# Designing a minibinder for a Balnearium lithotrophicum protein

The site posed a problem of mixed chemistry. Its helices displayed leucines, an isoleucine and aromatic rings alongside arginines, glutamates and a lysine, so a partner had to cover nonpolar surface while accommodating nearby charges. The target was a protein from Balnearium lithotrophicum annotated as containing a predicted peptidoglycan domain, and the binder was an 82-residue helical miniprotein. All structures and changes in binding described here came from computation, not experiment.

Target sequence, possibly a single domain of the protein: MRNFDKAFELLMRFEGGYVNDKDDPGSETKFGISKKQYPNLDIKSLTKEQAKEIYWKDYWLKAKCPDLEAYHPKLAIYHFDTAVNTGIRTAGKILQRAINKQGFKLYVDGIVGPITVSTLKECHIGTLLRDYLLQRELYYKEITDKKKVLRKFFRGWINRTLELYLI

Starting binder: MTEREIVEYYAEIYEEKKARLKRVIKEDDYKEAGILLADLQRFADEIQEDVKKMKNQELKYDLTDIGNDVLFMAFMLFLMIN

Predicted structure:
Amino acid sequence: MRNFDKAFELLMRFEGGYVNDKDDPGSETKFGISKKQYPNLDIKSLTKEQAKEIYWKDYWLKAKCPDLEAYHPKLAIYHFDTAVNTGIRTAGKILQRAINKQGFKLYVDGIVGPITVSTLKECHIGTLLRDYLLQRELYYKEITDKKKVLRKFFRGWINRTLELYLI
Amino acid sequence: MTEREIVEYYAEIYEEKKARLKRVIKEDDYKEAGILLADLQRFADEIQEDVKKMKNQELKYDLTDIGNDVLFMAFMLFLMIN
């Protein structure tokens, strides 16, 4: 099984339902794909296979998961899930902060480029995998502390991070 | 016990505690989460004491890494409870 297939199936455990709130039509969503993000897409008729292609192209590839996969499969899975949940730029910052925990000095700009990838190869993998998930949770804590209305999602975010850890 | 046997002993117990963590998450069991948190904290302390005694640097590194995983699980449970 390809690592993207595993990451996608893991994501679908949390994103698979169809939702259409007629008070917010742009919120129409299936497989986690929203009308707001894809206004020209027929969300109601979207197949799982079509959703998988969107996630491959717009998240797996754009978040540079193939480069991370070459380093370690779990890191790519963590990064894909994080990019979907927080956005690609934020996931890039989470990765860079995790790398810097080992004493490196990357600019935390969220852009996963050649310098980030080359520095990643100097990291101890077990420490990096653990620190990645820690930085993800610290991000969620930070935004929840700043916007108390987000507190209701915090437990779900912790549970998702723990499920990533346990794979 | 040899130092390798010590690392293997802790690794086995770590896997048992990881399985407990899976059940706590699946069952949404906050009472068991608190019990497991306290247990993980004690387990991390035991590991740290044996790390200090180890002479083989590769095995010391391996045991330290197990201890760090245990501390990560404890931290996540702390966040879950609070």

In the starting model, the binder's third helix laid F72, F75, M76 and L79 across the target, while D65 and D69 paired with target R130. The first helix reached target L162, Y165 and L166, and Y30 in the second met target R155.

Each step modified the parent sequence, meaning the best design up to that point, and was compared with it. Throughout, residues numbered up to 82 are the binder's, and higher numbers are the target's.

## Step 1: K22->E, I25->A, Y30->W and Y61->L

Computed binding fell sharply, and the parent sequence was kept. Originally, K22 and I25 had rested on target L166 and L162, while Y30 and Y61 had hydrogen-bonded to R155 and H124. The substitutions reversed a charge, shortened a nonpolar side chain and removed both hydroxyls. The variant could not be placed reliably on the target, and no single substitution could be blamed.

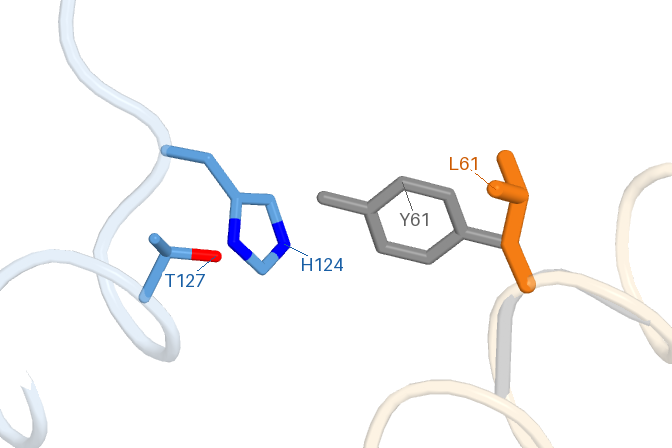
Y61->L near target H124 and T127, with the variant laid onto the earlier pose; close-ups show the old side chain in gray, the new in orange and target residues in blue. These views use one predicted model apiece and draw its polar contacts as dashes; the text goes by what most predictions agree on, which may be fewer bonds.

## Step 2: D28->R

This variant ranked higher and became the parent sequence. In a binder loop, aspartate had grazed target R155, whereas arginine grazed N159. Binder M80 settled onto I158, and Y30 lost its hydrogen bond to R155. Since arginine itself made so little contact, the benefit may have come from a small repositioning of the binder.

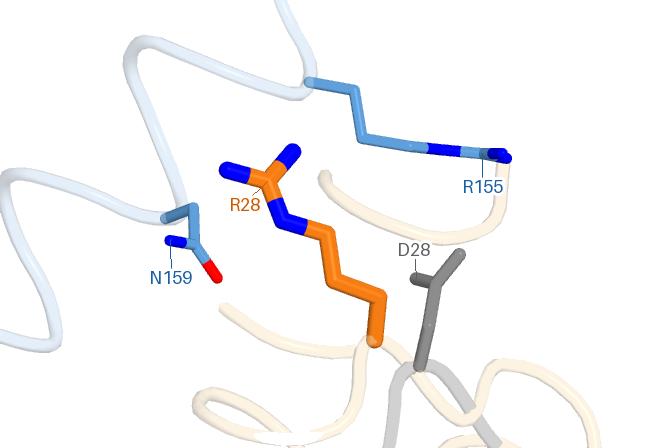
D28->R with target R155 and N159.

## Step 3: R28->L and M80->Y

The pair was predicted to bind worse and was discarded. Leucine at 28 made no lasting contact. Near the end of the third helix, tyrosine at 80 kept the backbone hydrogen bond to target R155 and still touched I158 and N159, but lost methionine's packing against R155. A rigid ring may have fitted less well than a flexible chain, although either substitution could have been responsible.

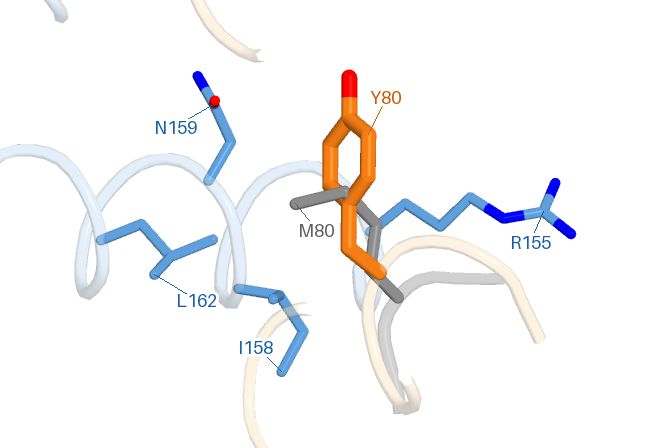
M80->Y among target R155, I158, N159 and L162.

## Step 4: M73->L

Computed binding went up, and L73 was carried forward. Both side chains lay against target Y165 from the third helix, but with leucine present, binder D69 also packed against that tyrosine and hydrogen-bonded to it. The shorter, branched side chain plausibly let its neighbour one turn away approach the ring.

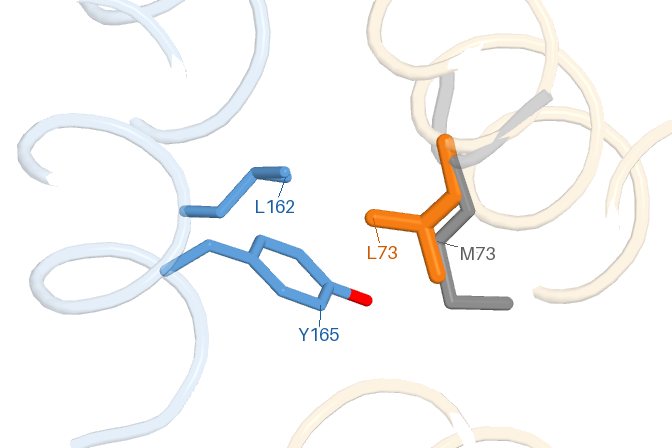
M73->L with target L162 and Y165.

## Step 5: L79->W

The substitution was predicted to be tolerated, with no clear gain, so the parent sequence stood. Leucine had touched target F154, while the larger indole also reached E137, L138, K141 and I158. There was evidently room for a big ring in the model, but wider contact did not by itself improve the ranking.

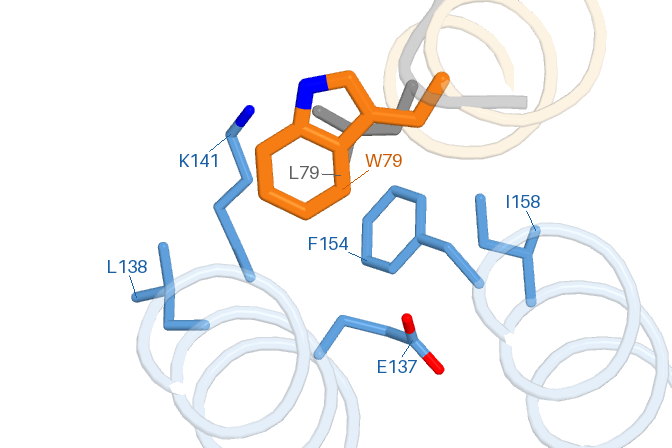
L79->W among target E137, L138, K141, F154 and I158.

## Step 6: K31->R, Y61->D, D65->S and M80->Y

This combination ranked far lower and was dropped. Position 31 stayed off the interface, aspartate at 61 lost a faint contact with target H124 and T127, and tyrosine at 80 retained methionine's contacts. Serine at 65 could not maintain the salt bridge to R130, and the first helix lost some packing on L162 and E163. The missing charge pair was a plausible cause, though it was not tested alone.

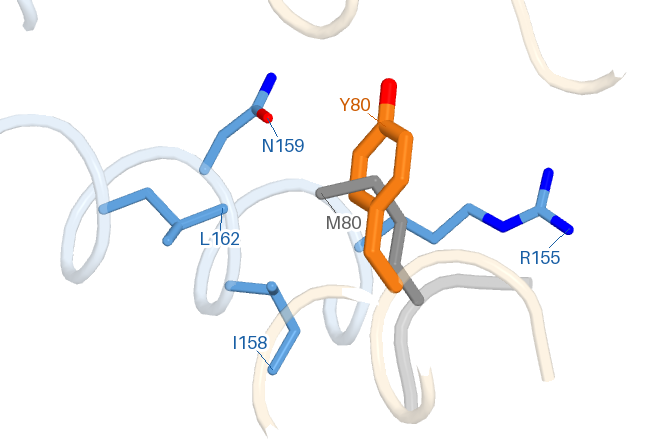
M80->Y beside target R155, I158, N159 and L162.

## Step 7: I25->R

Predicted binding was much weaker, so isoleucine stayed. It had fitted against target N159, L162 and E163 from the first helix. Arginine added hydrogen bonds to N159 and a salt bridge to E163, but binder L21 lost L162 and D69 lost its packing on Y165. The new polar bonds apparently could not repay the cost of disturbed packing and of stripping water from a charged group.

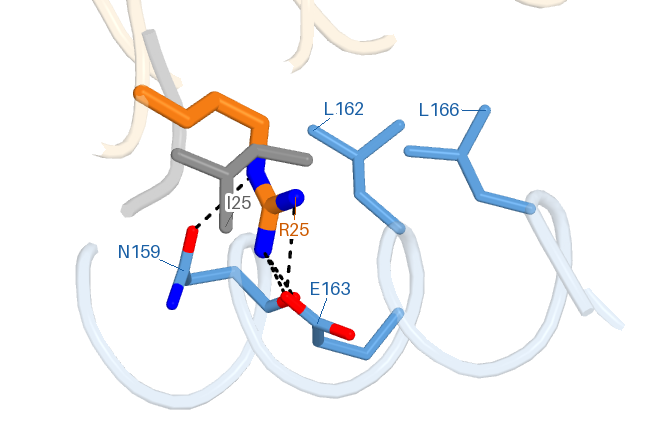
I25->R with target N159, L162, E163 and L166.

## Step 8: L77->Q

Computed binding went down, and leucine was retained. Either residue only brushed target L162, so the contacts did not explain the loss. A polar amide may have weakened the third helix's packing within the binder.

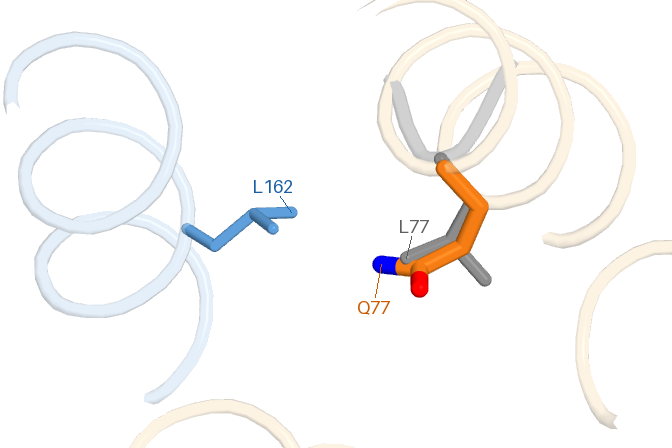
L77->Q near target L162.

## Step 9: R28->D, I66->V, F72->L and L73->M

Together these were predicted to be severely damaging, and none was kept. Position 66 lay off the interface. Leucine at 72 still met target R130 and Y165 but no longer reached L133 and L134 as phenylalanine had, and the first helix also lost packing. Because the substitutions at 28 and 73 undid earlier gains, the smaller side chain at 72 was only one suspect.

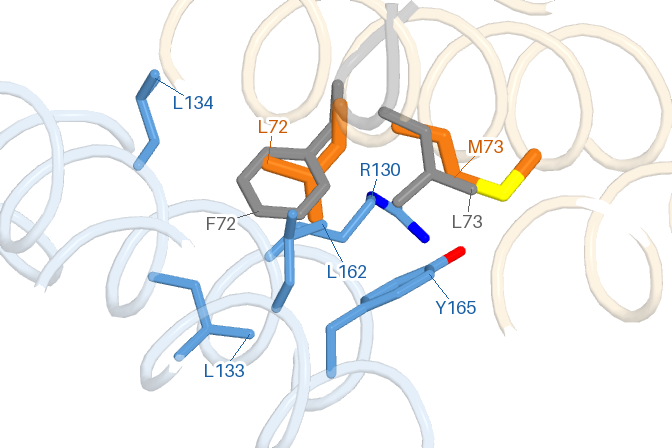
F72->L and L73->M with target R130, L133, L134, L162 and Y165.

## Step 10: L21->F

Phenylalanine ranked lower and was not adopted. Leucine had nestled against target L162 and L166, whereas the ring met Y165 instead. Contacts changed along the first helix: binder K22, I25 and K26 found new partners, while Y14 lost its hydrogen bond to Y165 and K18 left L166. The added bulk seemed to have displaced the helix.

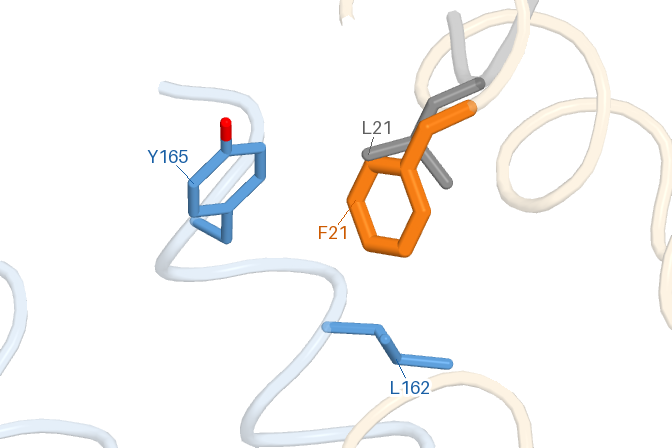
L21->F near target L162 and Y165, with the old binder laid onto the new pose.

## Step 11: I25->V

Predicted binding hardly changed, and the parent sequence remained. Valine preserved the packing against target N159, L162 and E163, and its backbone hydrogen-bonded to N159. Set beside the arginine result, this suggested that a compact, branched, nonpolar side chain suited the position.

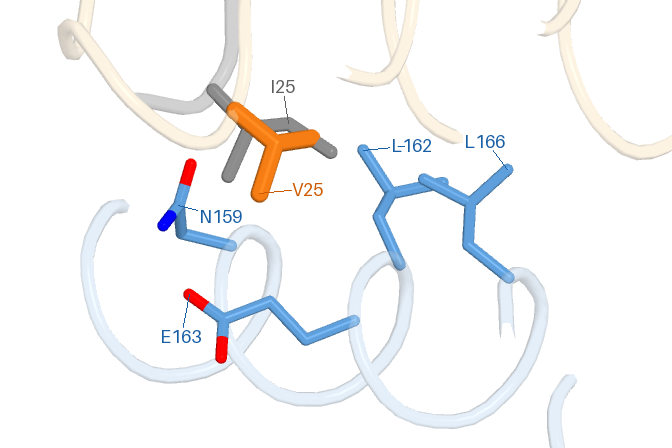
I25->V with target N159, L162, E163 and L166.

## Step 12: L79->R and M80->G

Computed binding dropped steeply, and the variant was set aside. L79 and M80 had covered target F154 and I158, but the new complex had no dependable geometry to inspect. Arginine introduced a charge beside nonpolar surface, while glycine removed a side chain and tends to destabilize helices. Either could have contributed.

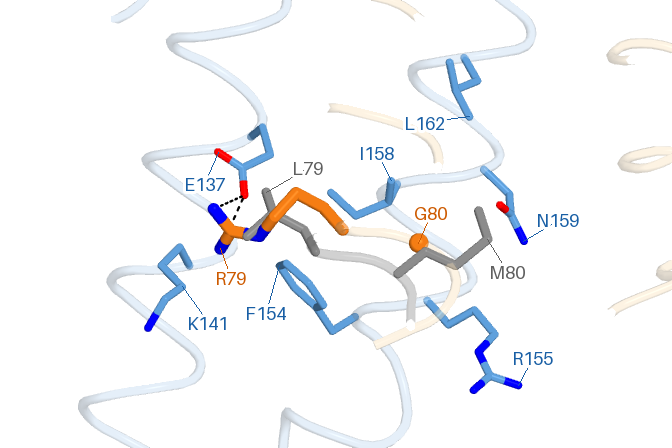
L79->R and M80->G with target E137, K141, F154, R155, I158, N159 and L162.

## Step 13: Y14->H

Histidine ranked about level with tyrosine and was not carried forward. The first-helix hydrogen bond to target Y165 gave way to a glancing contact, while binder K18 gained packing on that ring. The bond therefore appeared dispensable, or at least easily compensated.

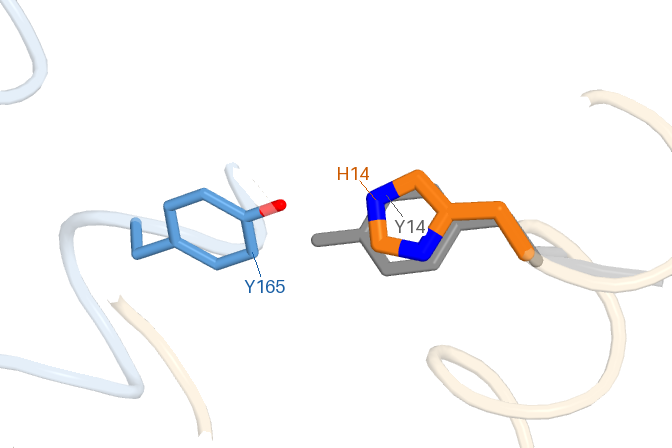
Y14->H near target Y165.

## Step 14: M80->K

The variant was predicted to bind far worse, leaving the parent sequence unchanged. Methionine had lain against target I158, with its backbone bonded to R155. With lysine, no trustworthy arrangement emerged. The two side chains are similarly long and flexible, so the likely problem was a positive charge next to a nonpolar isoleucine and an arginine.

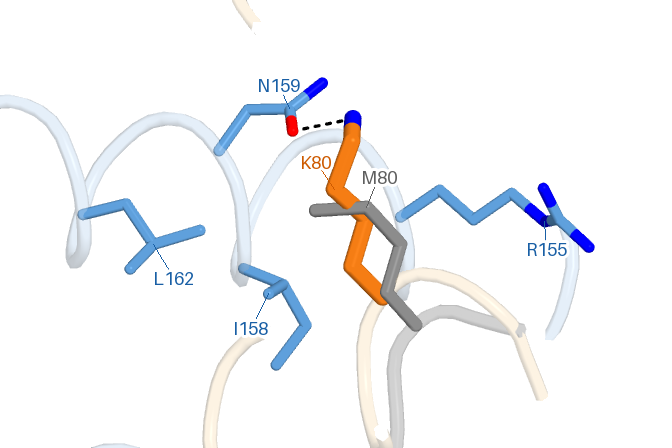
M80->K with target R155, I158, N159 and L162.

## Step 15: Y61->F and I81->V

Predicted binding was stronger, and both substitutions entered the parent sequence. Tyrosine at 61 had by then only skimmed target H124 and T127, whereas phenylalanine packed against H124. Position 81 remained in marginal contact with R155. Removing the hydroxyl may have let the ring sit closer, but the two effects were not separated.

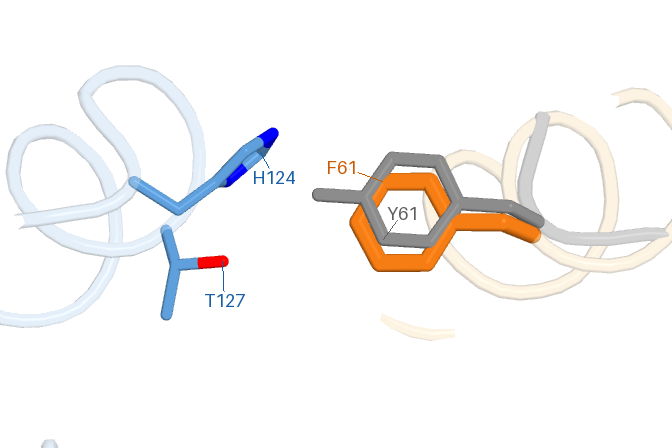
Y61->F with target H124 and T127.

## Step 16: N68->D and F72->L

The pair ranked much lower and was rejected. Aspartate at 68 lay against target R130 as asparagine had, without forming a salt bridge. Leucine at 72 kept R130, L134 and Y165 but lost L133. Both variants carrying F72->L had now lost that contact and fared badly, suggesting that the ring's reach mattered, although neither isolated it.

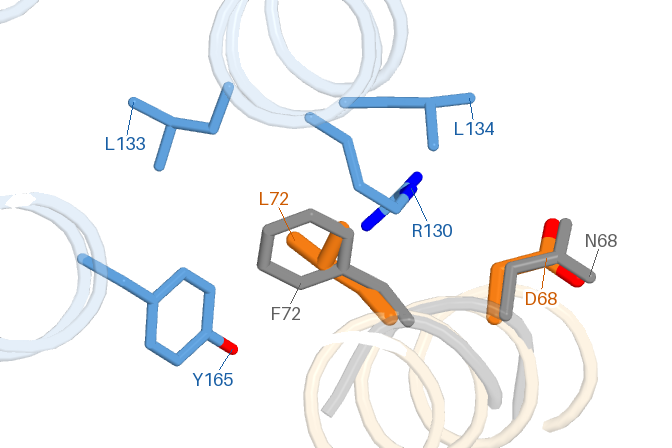
F72->L and N68->D with target R130, L133, L134 and Y165.

## Step 17: I25->S, D69->Y, L73->W and M80->L

Computed binding went down heavily, and the parent sequence was retained. Serine at 25 kept only L162 among isoleucine's target partners. Tyrosine at 69 gave up the R130 salt bridge and the Y165 hydrogen bond, bonding to the backbone of G126 instead. Tryptophan at 73 hydrogen-bonded to Y165, and leucine at 80 preserved methionine's contacts. Lost charge pairing and reduced packing probably outweighed the new bonds, though individual effects were unresolved.

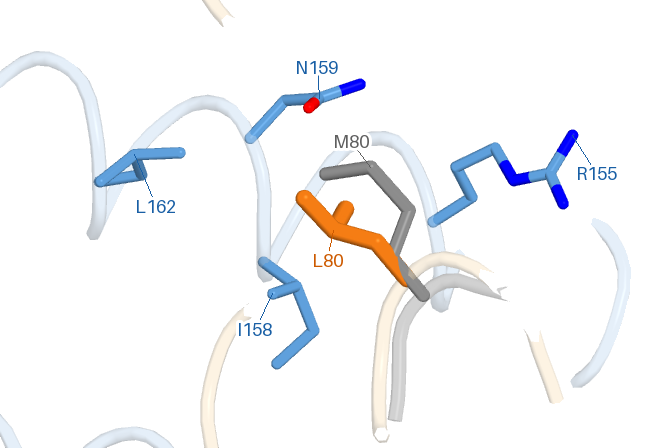
M80->L with target R155, I158, N159 and L162.

## Step 18: K22->G, E27->K, F75->T and L79->W

This set was predicted to be advantageous and became the parent sequence. Glycine at 22 kept little of lysine's contact with target L166, and position 27 stayed off the interface. Threonine at 75 gave up phenylalanine's hold on L134 and L138. Tryptophan at 79 covered both, along with E137 and leucine's former partners K141 and F154. Since L79->W alone had been neutral in an earlier parent sequence, shrinking residue 75 may have helped the indole settle, but no variant tested that pairing by itself.

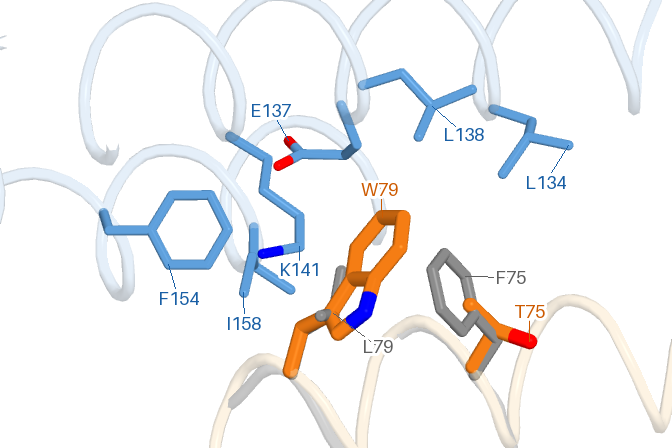
L79->W and F75->T with target L134, E137, L138, K141, F154 and I158.

## The final design

The design from step 18 was the best overall. It ranked far above the start and had a confidently modelled interface, carrying K22->G, E27->K, D28->R, Y61->F, M73->L, F75->T, L79->W and I81->V.

Final binder: MTEREIVEYYAEIYEEKKARLGRVIKKRDYKEAGILLADLQRFADEIQEDVKKMKNQELKFDLTDIGNDVLFLATMLFWMVN

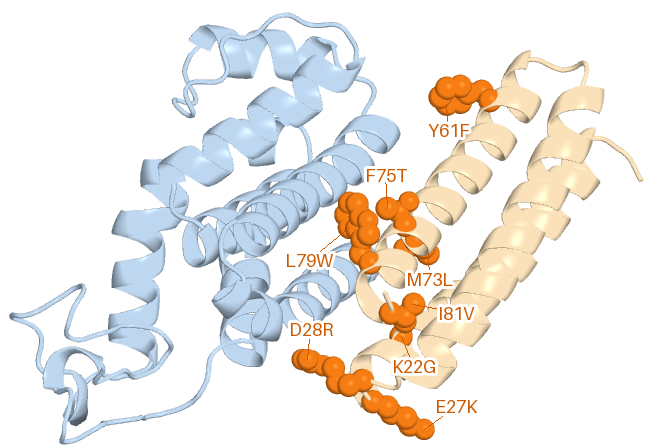
The whole final complex, with the target in pale blue, the binder in pale orange and side chains that differ from the start as orange spheres.

## What this target wants from a binder

The predictions favored a largely nonpolar face on the binder's third helix. F72 spanned target L133, L134 and Y165, L73 lay against Y165, M76 met E137 and L162, and M80 covered I158. Tryptophan at 79 suited the patch around L138 and F154 in a design with a small residue at 75. Around this core, the favored designs had acidic residues at 65 and 69 for target R130, phenylalanine at 61 for H124, arginine at 28 and leucine at 77. On the first helix, leucine at 21 and isoleucine or valine at 25 fitted the surface around L162, while position 14 accepted histidine.

Single substitutions argued against positive charge at 25 or 80, an aromatic ring at 21 and a polar amide at 77. Combined substitutions argued, less directly, against shrinking F72 or giving up the salt bridges to R130. Overall, the predictions favored well-fitted nonpolar packing over extra polar bonds that disturbed it.